Side-chain swaps in a minibinder against a HypC-family chaperone

The target is a bacterial hydrogenase formation chaperone of the HypC/HybG/HupF family. Its binding site consists mostly of strands and loops, which face the first and third helices of a 91-residue minibinder.

Target sequence: MCLGIPGRIVEILDEDSMLAKADVGGVRRNVNIGLVHHEDERVEVGDWILIHVGFAMSKIDEEEARNTLRFLEELGEAYEQELEELRESRIE

Starting binder sequence: SRLMEGMRIISEFLKKLKKAFDAIVEASKGESEAARRRLREIKRGLREIKRDFQRFLREYREIRDKAFLKHAEFISELIDQLLKDVDRLLQ

Co-folded model of the target and the binder:
């Protein structure tokens, strides 16, 4: 089971709402960054993140992101499922 | 201040949930009985985190700071989502 897809932060929207906009497969979506953007850990525009159901679960580097995307594209259905869940997330 | 202490405790819950997520990811790589036992242990830990967090919210119920309340809402949602993830993996 795949528990996330890579995305790249393109904008930090609101510190109070813990929201950022991420580029996911060429499409931009809002994601919750609370797990990776707090006192002990912060993200910046340009950082890669692993996104699960609209939450940024971890920071990843570009090589890890590329490898994960390659794996997901080989699975097809898992990748489409994560994209659909991101579209359906209530994170705004 | 009491708000600052509450926010510090929120940070500790976030760290616990990050560790729980990492453990779920690792256990999801296997289909063995050992992996399923780890998932059940993670589920018990998440339930304990949920109870602890609900107790924390009661203790700090007077705080009306916007950022504090948003963090509390996000943590509650994340706990429930991680429990769903574990249940899906255990099916």
């Amino acid at each position: 089971m795949c528990l996330g897809i890579p995305g790249r932060i393109v904008e930090i929207l609101d510190e109070d709402s813990m929201l950022a906009k991420a580029d996911v497969g060429g499409v931009r979506r809002n994601v919750n960054i609370g797990l990776v953007h707090h006192e002990d850990e912060r993200v910046e525009v340009g950082d890669w993140i692993l996104i699960h159901v609209g939450f940024a679960m971890s920071k990843i580097d570009e090589e890890e992101a590329r490898n994960t995307l390659r794996f997901l594209e080989e699975l097809g259905e898992a990748y489409e499922q994560e994209l659909e869940e991101l579209r359906e997330s209530r994170i705004e | 201040s009491r708000l600052m202490e509450g926010m510090r405790i929120i940070s500790e819950f976030l760290k616990k949930l990050k560790k729980a997520f990492d453990a779920i990811v690792e256990a999801s790589k296997g289909e063995s009985e050992a992996a399923r036992r780890r998932l059940r242990e993670i589920k018990r830990g998440l339930r304990e985190i949920k109870r602890d967090f609900q107790r924390f919210l009661r203790e700090y119920r007077e705080i009306r700071d916007k950022a504090f309340l948003k963090h509390a809402e996000f943590i509650s949602e994340l706990i429930d989502q991680l429990l769903k993830d574990v249940d899906r993996l255990l099916q």

All structures and binding effects here are computed, and none has been measured in an experiment. Each trial makes one swap in the parent sequence, meaning the best binder so far, and is judged against it.

1. What does Ile24Phe do in the binder's first helix?

Prediction: Computed binding goes down sharply. Ile24 only grazes target Leu3, and with phenylalanine the binder cannot be placed reliably. The ring may be too bulky here, although no dependable structure shows this.

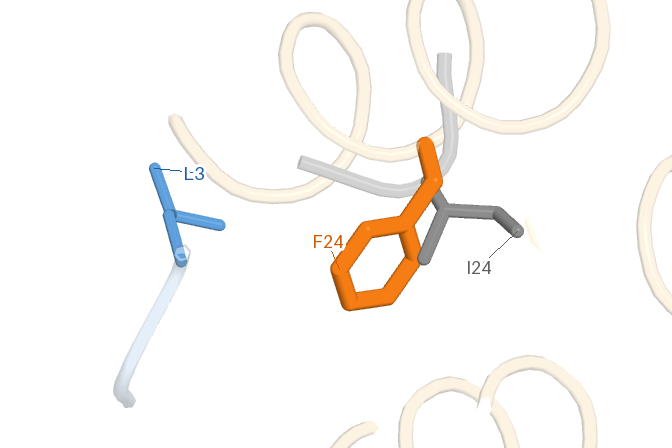
Ile24Phe beside target Leu3, with the old side chain gray, the new one orange and target residues blue. Only one of the repeated predictions is pictured each time, with dashes for its possible hydrogen bonds; the description keeps to bonds found in a majority of the models.

2. How does Phe74Gln, in the third helix, fare?

Prediction: The swap is strongly favored by the calculation and enters the parent sequence. Phenylalanine rests against target Met18 and Asn32, whereas glutamine hydrogen-bonds to Asn32 and meets target Phe55. Binder His71 also gains a hydrogen bond to Asn32, and binder Lys18 gains one to the backbone of target Met57, while binder Lys15 loses its salt bridge to target Asp40. A slimmer, polar side chain may let the whole binder settle better.

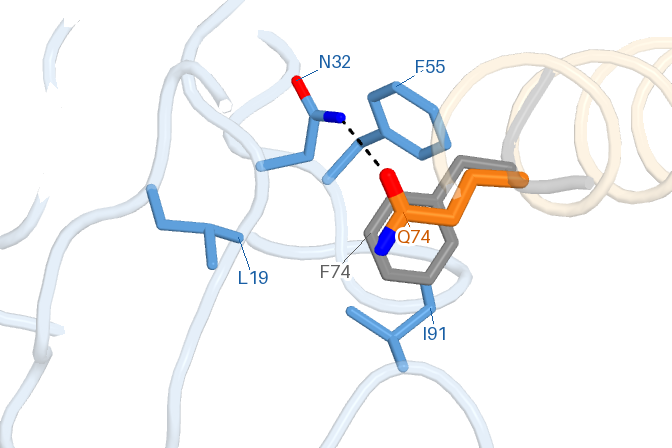
Phe74Gln near target Asn32 and Phe55, with the old binder laid onto the new pose.

3. What happens at the same position with Gln74His?

Prediction: This is a large predicted loss. Histidine keeps the hydrogen bond to target Asn32 and the contact with Phe55, and it reaches target Ile91. However, binder His71 loses its own bond to Asn32. A hydrogen bond from position 74 is apparently not enough, so shape may matter too.

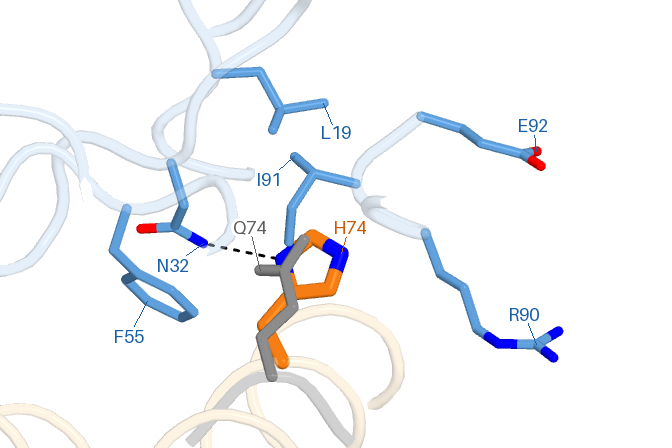
Gln74His among target Asn32, Phe55 and Ile91.

4. How does the first helix respond to Leu17Ser?

Prediction: The variant underperforms badly in silico. Leucine brushes target Leu35, while serine makes no lasting target contact, and binder Lys18 loses its bond to the target backbone. Leucine may support the helix that positions its neighbors, a job poorly suited to small, polar serine.

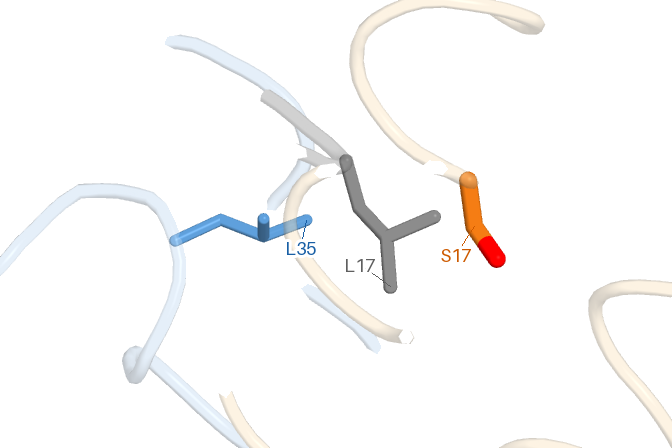
Leu17Ser next to target Leu35.

5. One residue along, what is the effect of Lys18His?

Prediction: It is expected to hurt greatly. Lysine lies along target Leu35 and hydrogen-bonds to the backbone of target Met57. The histidine variant yields no trustworthy model of the complex, perhaps because a short ring cannot match lysine's flexible reach.

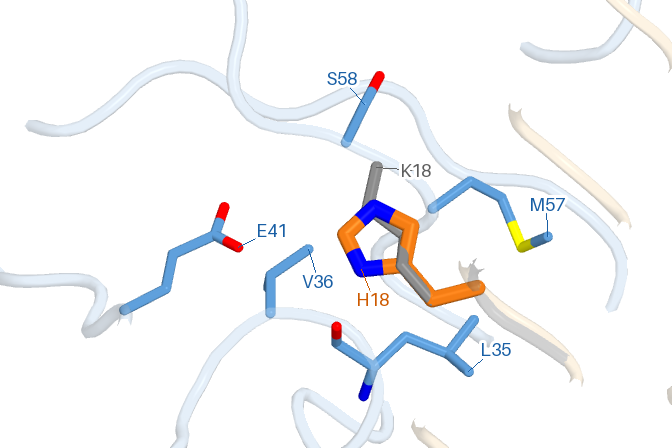
Lys18His near target Leu35 and Met57, with the variant laid onto the earlier design's pose.

6. What comes of Gln81Phe in the third helix?

Prediction: Computed binding goes down. Glutamine touches target His52 and Val53, but phenylalanine keeps only Val53, and the bond from binder His71 to target Asn32 disappears. A rigid ring seems to fit this partly polar spot less well.

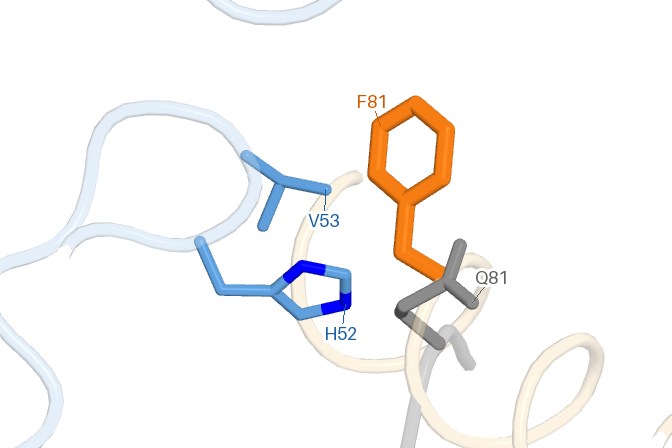
Gln81Phe beside target His52 and Val53.

7. How does Gln74Ile compare with the parent sequence?

Prediction: It is strongly disfavored by the calculation. Isoleucine contacts target Phe55 and Ile91, but its side chain cannot hydrogen-bond to target Asn32, which also loses its bond with binder His71. Hydrophobic contact appears to be a poor substitute for glutamine's fit.

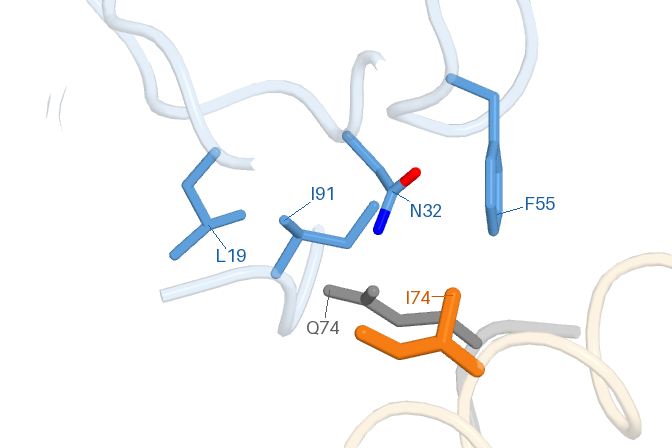
Gln74Ile with target Asn32, Phe55 and Ile91.

8. What about Ile75Phe, next door on the third helix?

Prediction: The result is a predicted loss. Isoleucine skims target Phe55, while the new ring finds no steady partner on the target. Binder Lys70 gains a hydrogen bond to the backbone of target Glu92, but binder Lys18 and His71 lose their bonds to the target. The added bulk may shift the helices.

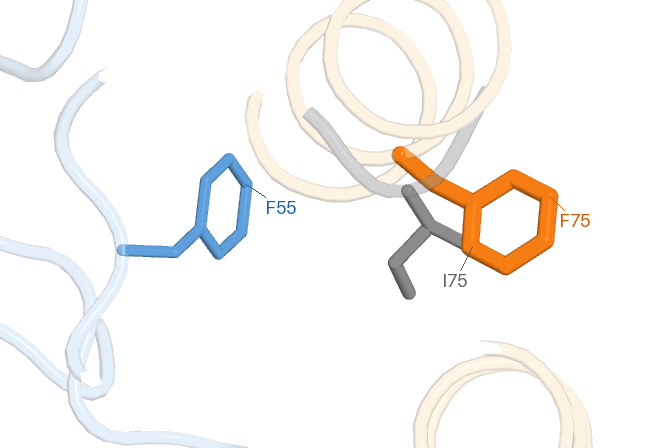
Ile75Phe near target Phe55.

9. Where does Gln74Val leave the design?

Prediction: Computed binding goes down steeply. Valine retains target Phe55 but gives up Asn32, and binder Lys18 and His71 lose their hydrogen bonds to the target. The salt bridge from binder Lys15 to target Asp40 returns, suggesting a drift toward the starting arrangement.

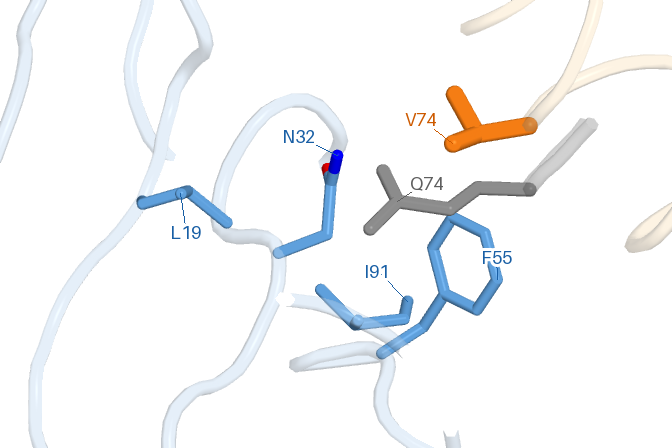
Gln74Val alongside target Asn32 and Phe55.

10. What follows from Leu14Trp in the first helix?

Prediction: The variant outperforms in silico and becomes the parent sequence. Leucine contacts target Met18, Gly34 and Leu35. Tryptophan leaves Met18, keeps the others and extends to target Asn32 and Phe55. Binder Ala67 and Lys70 also meet target Asp16 and Ser17, respectively. This broader coverage probably outweighs the hydrogen bonds to Asn32 that binder His71 and Gln74 both lose.

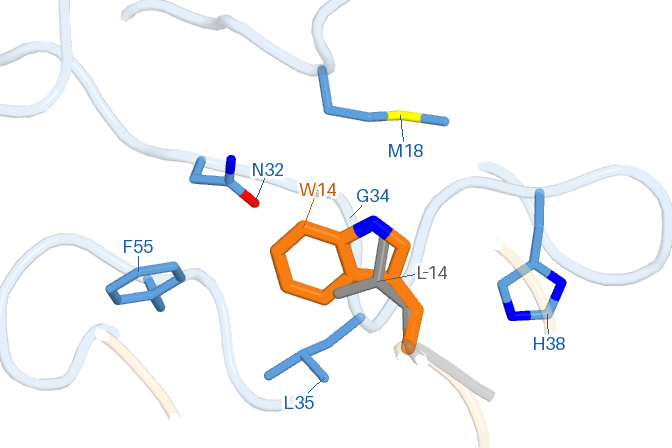
Leu14Trp among target Met18, Asn32, Gly34, Leu35 and Phe55.

11. How does the charge reversal Arg88Glu, late in the third helix, turn out?

Prediction: Computed binding is about the same, and the parent sequence keeps arginine. A faint contact with target Glu85 gives way to an equally faint one with target Met1. Charge seems to matter little at this edge.

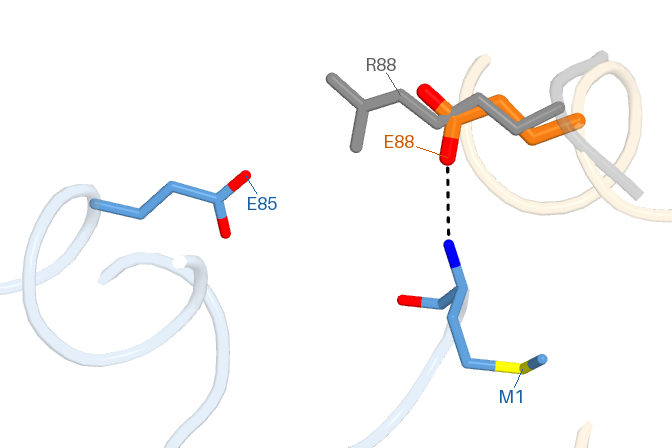
Arg88Glu with target Met1 and Glu85.

12. With binder Trp14 in place, what does Gln74Ser do?

Prediction: The swap is expected to hurt severely. Glutamine now rests on target Phe55, and with serine no convincing bound arrangement emerges. Glutamine thus matters even without its bond to target Asn32, possibly because its long, unbranched shape fits the available space.

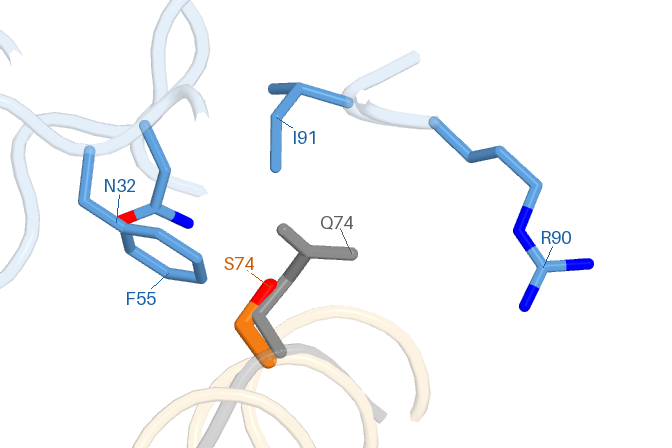
Gln74Ser near target Asn32 and Phe55, with the variant laid onto the earlier design's pose.

13. What is the outcome of His71Leu in the third helix?

Prediction: The calculation is essentially neutral, so histidine stays. Leucine gives up a hydrogen bond to the backbone of target Asp16, keeps target Met18 and adds target Ser17. The new packing may offset the missing bond.

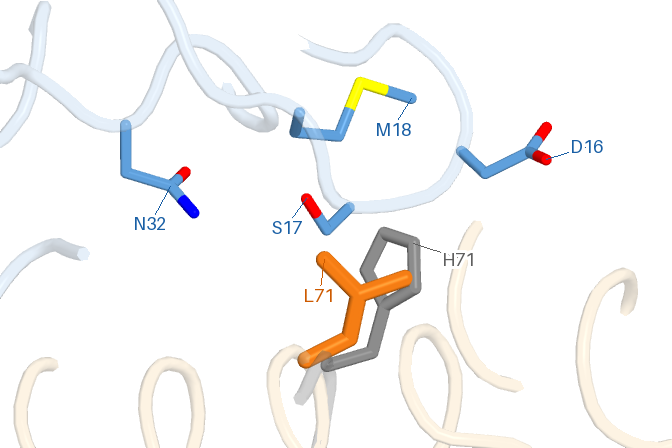
His71Leu beside target Asp16, Ser17 and Met18.

14. How does Phe21Trp fare in the first helix?

Prediction: Computed binding goes up, and the swap joins the parent sequence. Phenylalanine sits against target Leu3 and Met57. Tryptophan keeps Met57 and trades Leu3 for target Met1, Cys2 and His52. Its larger ring plausibly bridges the target's N-terminus and the nearby strands more fully.

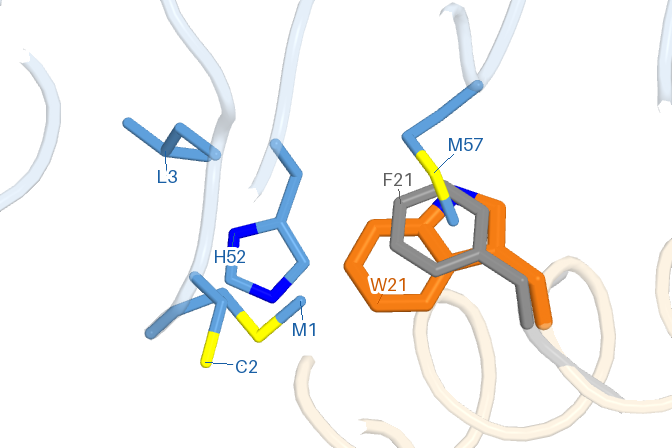
Phe21Trp among target Met1, Cys2, Leu3, His52 and Met57.

15. What does Leu17Arg do on the same helix?

Prediction: It brings a large predicted loss. Leucine has only a glancing contact with target Leu35, yet with arginine the binder's placement becomes uncertain. Together with the serine result, this suggests that the position needs a hydrophobic side chain.

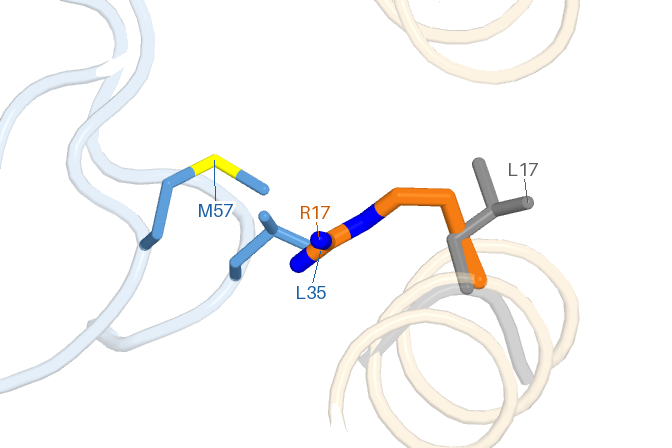
Leu17Arg near target Leu35 and Met57, with the variant laid onto the earlier design's pose.

16. What results from Glu77Leu in the third helix?

Prediction: The variant performs about equally in silico and is not carried forward. Glutamate leans on target Phe55, while leucine holds no consistent target contact. That contact therefore seems dispensable.

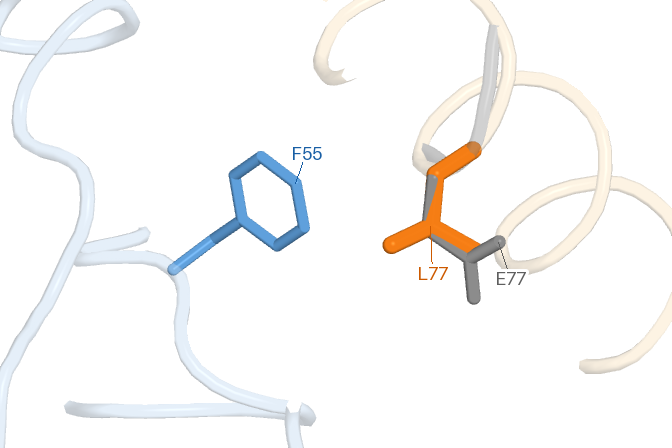
Glu77Leu next to target Phe55.

The best design overall combines Phe74Gln, Leu14Trp and Phe21Trp. It shows a large predicted gain over the start, and its interface is modelled with confidence.

Final binder sequence: SRLMEGMRIISEFWKKLKKAWDAIVEASKGESEAARRRLREIKRGLREIKRDFQRFLREYREIRDKAFLKHAEQISELIDQLLKDVDRLLQ

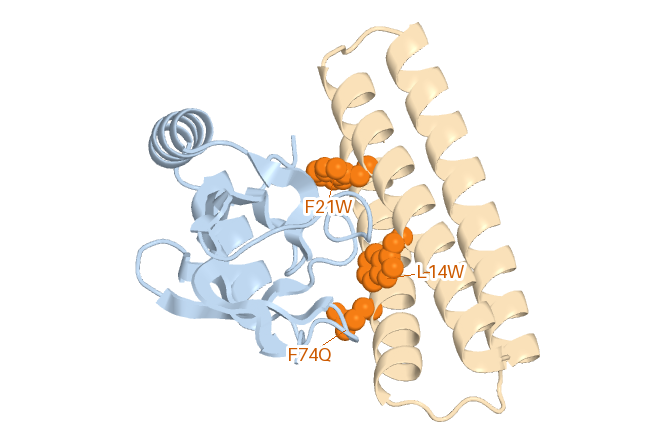
The whole final complex, with the target pale blue, the binder pale orange and the side chains that differ from the start as orange spheres.

What does this target want from a binder?

On the binder's first helix, the predictions favor broad aromatic side chains at two places: Trp14 over target Asn32, Gly34, Leu35 and Phe55, and Trp21 against target Met1, Cys2, His52 and Met57. Between them, they favor hydrophobic Leu17 and a long, flexible Lys18 that reaches the target backbone.

On the third helix, they favor glutamine at position 74, beside target Phe55, and at 81, beside target Val53. Binder Leu78 covers target Leu35 and Phe55, and binder Asp85 hydrogen-bonds to target His52, although neither position is varied here. Binder positions 71, 77 and 88 each tolerate the one alternative tried.

The predictions argue against phenylalanine at binder positions 24, 75 and 81, serine or arginine at 17, histidine at 18, and ring-shaped, beta-branched or very short side chains at 74. Added bulk is expected to help only where it finds more target surface, and residues that scarcely meet the target can still matter greatly.